# Designing a nanobody against a Micrococcus XRE family transcriptional regulator

The target is an XRE family transcriptional regulator from Micrococcus.

Target sequence: MDESEIKTALLAEIRAWMGRRQVNQSDMARHMGLTRSAVSRRMSGQQDFTFPELASIAGWLDITLAELFGPVVLQARRSPRTDMVGAGASGSLPRLDSNQQPFD

Starting nanobody, numbered sequentially rather than by an antibody scheme: QVQLQESGGGLVQPGGSLRLSCAASGSTSSSYKMGWYRQTPGNQRELVATIASNGEILYADSLKGRFTISRENAENTVYLQMNSLKPEDTAIYYCKYSIMVYGVVVESYWGQGTQVTVSS

Predicted structure:
Amino acid sequence: MDESEIKTALLAEIRAWMGRRQVNQSDMARHMGLTRSAVSRRMSGQQDFTFPELASIAGWLDITLAELFGPVVLQARRSPRTDMVGAGASGSLPRLDSNQQPFD
Amino acid sequence: QVQLQESGGGLVQPGGSLRLSCAASGSTSSSYKMGWYRQTPGNQRELVATIASNGEILYADSLKGRFTISRENAENTVYLQMNSLKPEDTAIYYCKYSIMVYGVVVESYWGQGTQVTVSS
Repeated sequence: MDESEIKTALLAEIRAWMGRRQVNQSDMARHMGLTRSAVSRRMSGQQDFTFPELASIAGWLDITLAELFGPVVLQARRSPRTDMVGAGASGSLPRLDSNQQPFD
Repeated sequence: QVQLQESGGGLVQPGGSLRLSCAASGSTSSSYKMGWYRQTPGNQRELVATIASNGEILYADSLKGRFTISRENAENTVYLQMNSLKPEDTAIYYCKYSIMVYGVVVESYWGQGTQVTVSS
């Protein structure tokens, strides 16, 4: 996975948790001490979250860093070169977390 | 390491009120978050409310105005005041205790749950 795909997957994971917690970007802005537009720029990918900001989001949503990053990290562990030829690569798919973005 | 004792559940008529309480004991932390989740059969647990040791409160948007979370400052005890109860509030209510380090949840504990039933 390239960096852009990883960032997109992370933002999708944040949105999914916000849905489960029934909170919105105005709530996030209030928690983080940011304007709504600053949150919107981060949630659209126009500006990156810093790691302290991501940690703050996880704490606010009442989840661990493993819960926030785990699905994205498991996706990213697959080798990009495994995609080229389709040979039986040793990389294995994450067995769990069916929180799946585009899967084939 | 952290034990949670929930109480206050029961049967109530629509429009009624209940107050749930949850006391944490054992290896508690000065930096924590406590909260309430609820679950109906066949569904995942859903957030009701949390309160952090620094006083920050979070409610699920659908429950604002009817439910209030609070805590006793000197003890690891939280309360959920549930007013104007509706049959759709019928669920098992679970207390959750989260240990926080640098603002991050590093470990969580769950109570055994207390049943709330809203029915005539």

All structures and binding effects here are computed, and none has been checked by experiment.

## Step 1: L58V

The predicted outcome for L58V, compared with the starting design, is a gain. In CDR2, Leu58 rests against target Val23 and Trp60, while the shorter valine only grazes them. Less contact doesn't explain the improvement, though a β-branched residue may suit the local strand. This design becomes the reference, the one that subsequent swaps are made on and judged against.

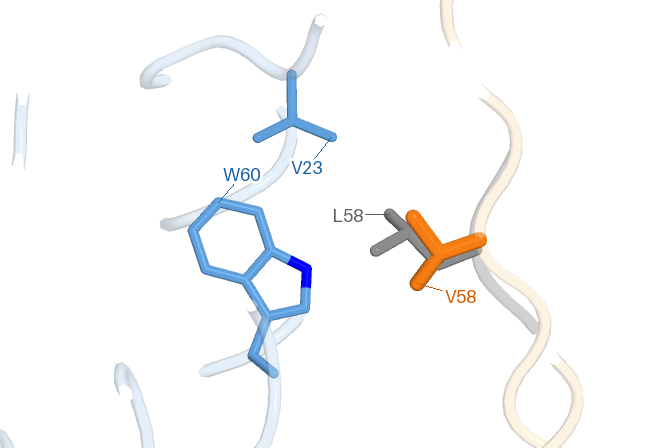
L58V beside target Val23 and Trp60, with the old side chain gray, the new one orange and target residues blue. Here and below, any dashes link polar atoms that lie close in one sampled model; some don't hold up in repeat predictions, and the text doesn't count them.

## Step 2: T28I

Once T28I is introduced, the nanobody is predicted to be a weaker binder. Neither threonine nor isoleucine at this CDR1 position keeps up any contact with the target, so the interface offers no explanation. Thr28 stays.

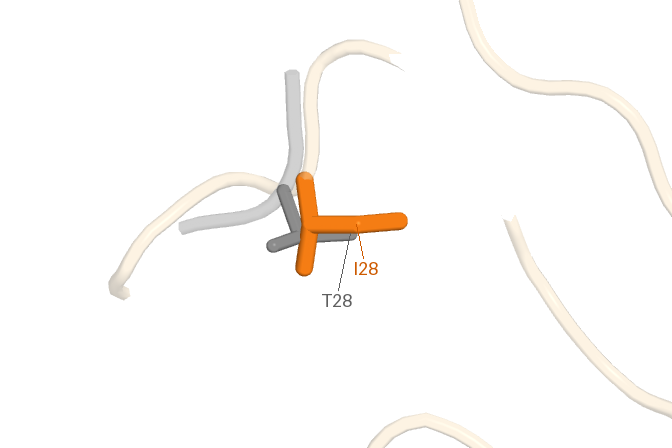
T28I, with no target residue near enough to draw.

## Step 3: V105Y

With V105Y in the sequence, expected affinity is far lower. Val105 in CDR3 nestles against target Asp62, Ile63 and Thr64, but the tyrosine variant has no reliable binding pose. A large aromatic ring probably can't fit where the compact valine sits, so the swap is dropped.

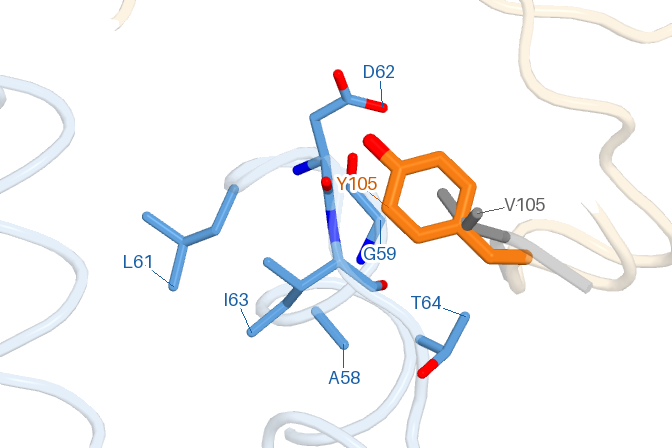
V105Y laid onto the earlier design's pose, near target Asp62, Ile63 and Thr64.

## Step 4: T50V

With T50V, the binder's modelled hold on the target loosens sharply. Thr50 in CDR2 only brushes target Asp62 in the reference, yet valine leaves the complex's arrangement uncertain. The two side chains are nearly the same shape, which suggests that the hydroxyl matters, perhaps as a polar neighbor for the carboxylate or as support for the nanobody's own structure. Thr50 is retained.

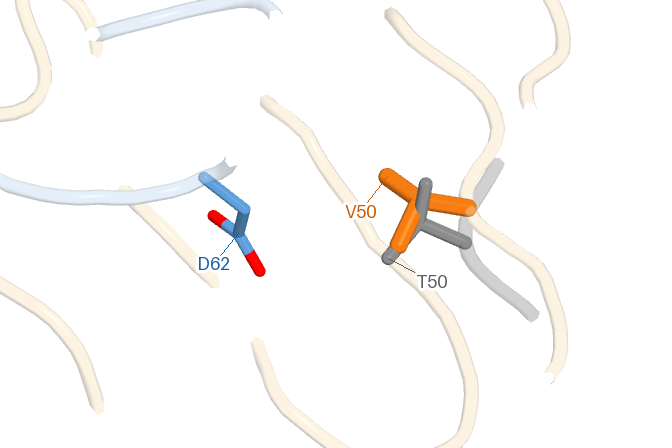
T50V next to target Asp62.

## Step 5: K96A

K96A comes out as a large predicted loss. Lys96 in CDR3 lies against target Asp62, forms a salt bridge with it and hydrogen-bonds to its backbone. Alanine can supply neither bond, and the variant can't be placed with confidence. Removing the lysine also takes a positive charge away from target Arg21, but any relief is apparently outweighed. Lys96 stays.

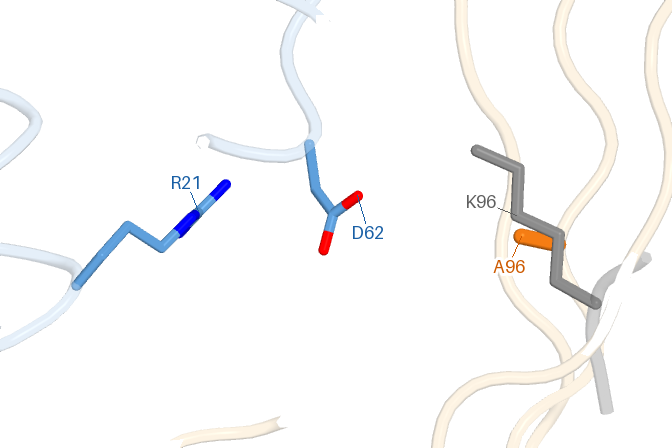
K96A with target Arg21 and Asp62.

## Step 6: M100Y

Introducing M100Y makes for a much weaker binder in the prediction. Met100 in CDR3 lies over target Gly59, and with tyrosine no dependable pose emerges. Glycine leaves the helix backbone exposed, and a flexible methionine may settle onto that surface more easily than a rigid ring. The reference keeps methionine.

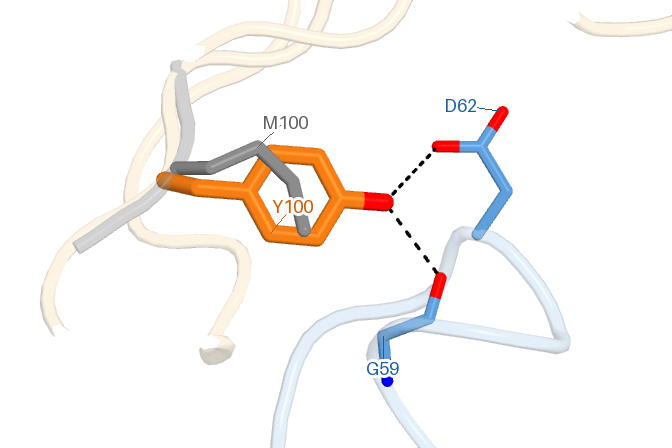
M100Y near target Gly59 and Asp62.

## Step 7: Y59H

Once Y59H is in place, predicted affinity is higher. At this CDR2 position, tyrosine and histidine both make only glancing contact with target Arg21, Gln22 and Val23, so the contacts don't reveal why the smaller ring helps. His59 joins Val58 in the reference.

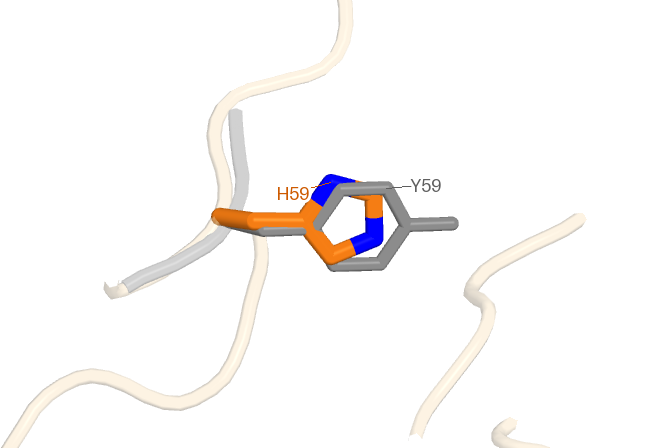
Y59H, with no target residue drawn.

## Step 8: G103S

With G103S, the computed grip on the target loosens. Gly103 in CDR3 skims target Ala55 and Gly59, and serine adds just a light touch on target Ser56. Elsewhere, binder Asp61 stops packing against target Gln22. The loop may need glycine's backbone freedom to seat the binder well. Gly103 remains.

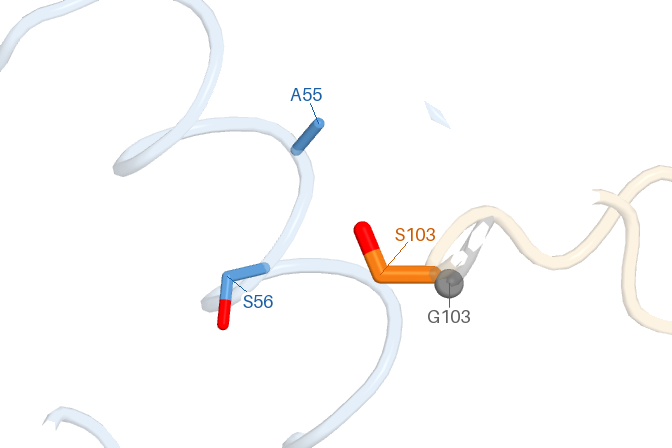
G103S beside target Ala55 and Ser56.

## Step 9: K33N

Against the reference, K33N is a heavy loss in predicted binding. Lys33 in CDR1 hydrogen-bonds to the backbone of target Gly59 and Trp60 and leans on target Asp62. Carbonyls near the end of a helix make good partners for a lysine's positive tip. Asparagine is neutral and probably too short to reach them, and its variant has no well-defined pose. Lys33 is kept.

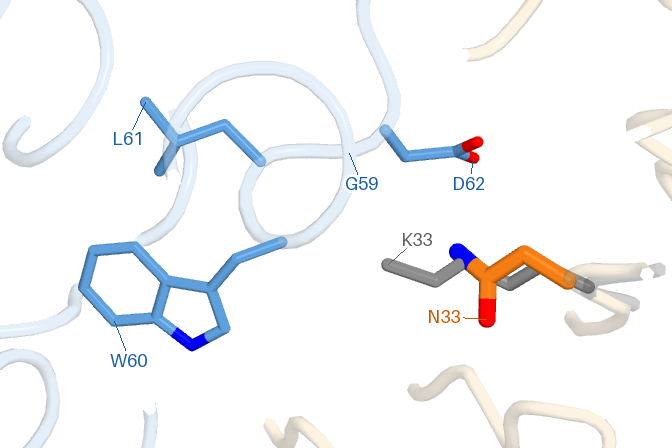
K33N facing target Gly59, Trp60, Leu61 and Asp62.

## Step 10: V105H

With V105H introduced, the nanobody is expected to bind far more weakly. Valine's fit against target Asp62, Ile63 and Thr64 again gives way to an uncertain pose. Histidine is smaller than tyrosine but fares badly too, suggesting that this spot suits a compact, nonpolar side chain better than a ring. Val105 stays.

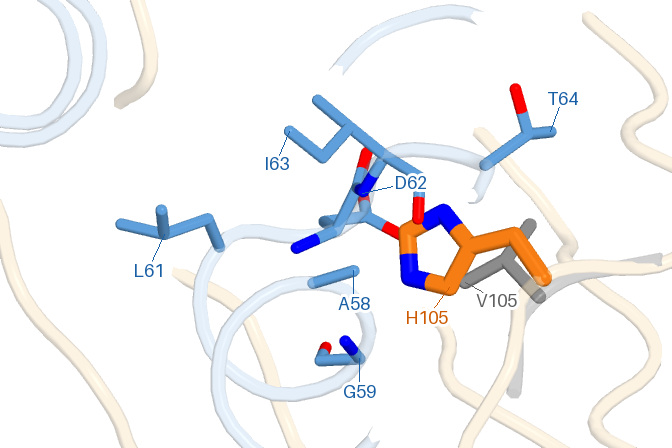
V105H superimposed on the earlier design's pose, near target Asp62, Ile63 and Thr64.

## Step 11: V58P

Once V58P is in the sequence, modelled affinity falls steeply. Val58 has only slight contact with target Val23 and Trp60, yet proline leaves no trustworthy pose. Since leucine and valine both support a complex, the likely trouble is the backbone: proline lacks an amide hydrogen and can disrupt a strand. Val58 is retained.

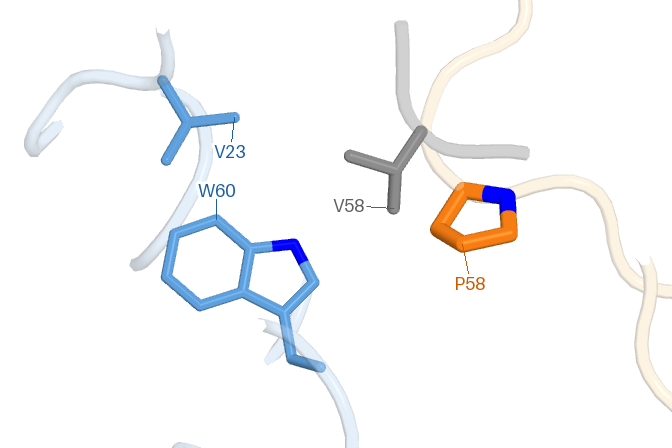
V58P beside target Val23 and Trp60.

## Step 12: V104P

With V104P, the binder's predicted hold tightens. Val104 in CDR3 rests on target Leu65, whereas proline sits against both Leu65 and Ala55. Next door, binder Val105 gains a backbone-to-backbone hydrogen bond with target Ile63. The ring plausibly covers more of this nonpolar patch while holding the loop in a shape that allows the bond. Pro104 enters the reference.

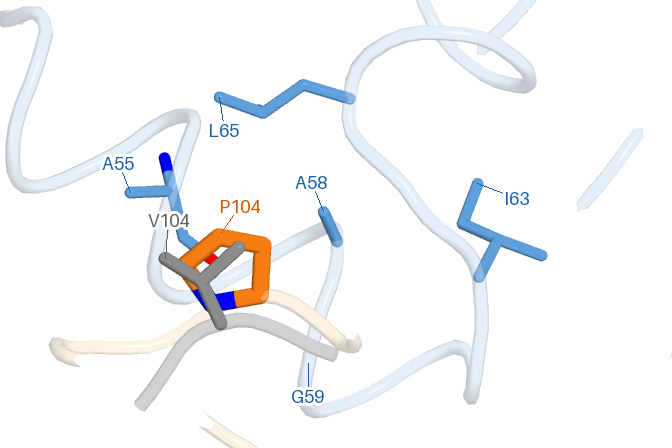
V104P among target Ala55, Ala58, Gly59, Ile63 and Leu65.

## Step 13: S98T

The computed result for S98T is a large loss. Ser98 in CDR3 hydrogen-bonds to target Asp62, but threonine hardly reaches that residue despite also carrying a hydroxyl. Binder Lys96 loses both its packing against Asp62 and its hydrogen bond to that backbone. The extra methyl seems to upset a closely fitted polar network, so Ser98 stays.

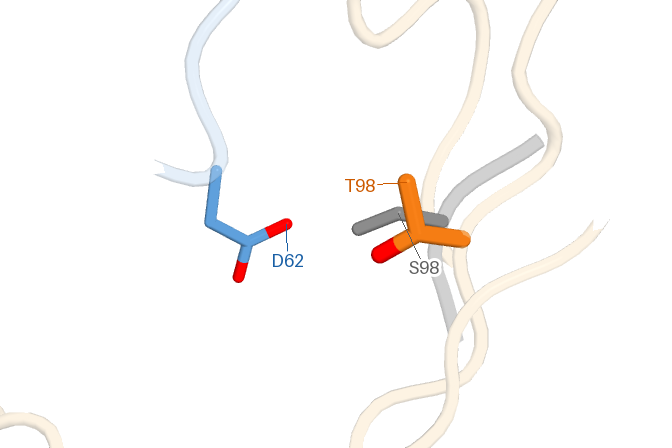
S98T next to target Asp62.

## Step 14: P104D

Once P104D is introduced, the design is predicted to be a far weaker binder. Aspartate still contacts target Leu65, but the packing on target Ala55 disappears, as does the backbone bond between binder Val105 and target Ile63. Valine also lacks those two contacts, and aspartate may pay a further cost for putting charge against a nonpolar surface. Pro104 is kept.

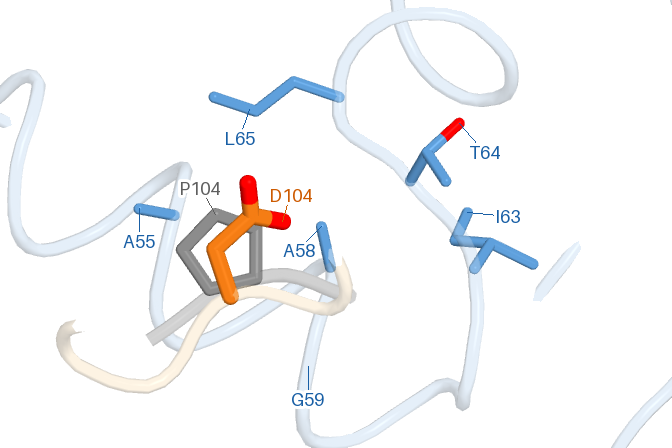
P104D, with the old binder laid onto the new pose, near target Ala55, Ile63 and Leu65.

## Step 15: T28I

With T28I made on the current reference, expected affinity is essentially unchanged. As before, neither side chain has a lasting contact with the target. The earlier loss may therefore depend on the sequence background or reflect variability in the predictions. With no benefit either time, Thr28 remains.

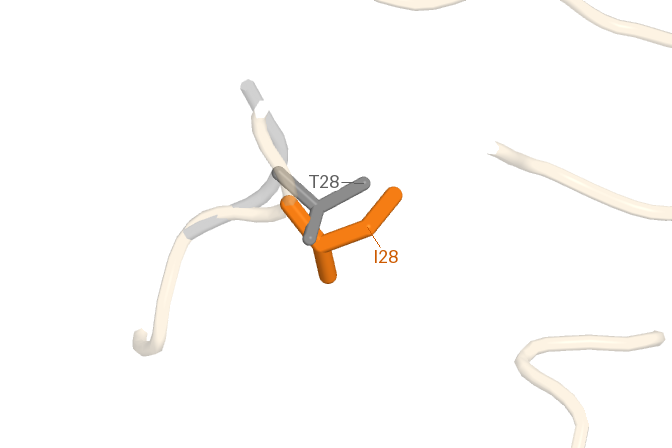
T28I, again with no target residue close enough to show.

## Step 16: Y102Q

With Y102Q, the modelled hold on the target stays about the same. Tyrosine and glutamine at this CDR3 position each just graze target Ala55, which suggests the ring contributes little to the interface. The swap isn't carried forward.

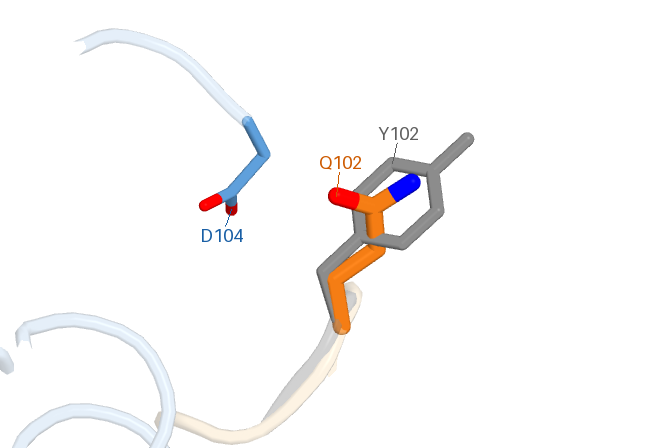
Y102Q shown with target Asp104.

## The final design

The best design combines L58V, Y59H and V104P. It is predicted to bind far better than the starting nanobody, and its interface is modelled with confidence.

Final sequence: QVQLQESGGGLVQPGGSLRLSCAASGSTSSSYKMGWYRQTPGNQRELVATIASNGEIVHADSLKGRFTISRENAENTVYLQMNSLKPEDTAIYYCKYSIMVYGPVVESYWGQGTQVTVSS

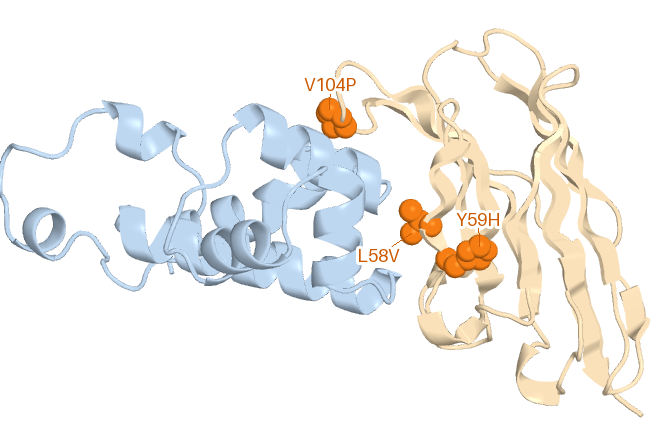
The final complex, with the target pale blue, the binder pale orange and the changed side chains as orange spheres.

## What this target wants from a binder

The predictions favor a polar network centered on target Asp62. Binder Lys96 supplies the salt bridge, Ser98 and framework Tyr37 supply hydrogen bonds, and Lys33 reaches the backbone of target Gly59 and Trp60. Long, positive side chains look best at binder positions 33 and 96, with serine at 98 and threonine at 50. Even adding a methyl at 98 or replacing the hydroxyl at 50 is strongly disfavored.

Beside that network, the models prefer close-fitting nonpolar residues in CDR3: Met100 over target Gly59, Pro104 against target Ala55 and Leu65, and Val105 along target residues 62 to 64, with a backbone bond to Ile63. Glycine is preferred to serine at binder position 103.

The rest of the predicted interface is untested by swaps. Binder Tyr37 and Leu47 rest on target Arg21, binder Ala60, Asp61 and Ser62 engage target Gln22, and binder Glu56 hydrogen-bonds to target His31. At the edge, binder Val58 and His59 are favored for reasons the contacts leave open.

On the binder, the predictions argue against aromatic rings at 100 and 105, aspartate at 104, proline at 58, and short, neutral replacements for Lys33 or Lys96.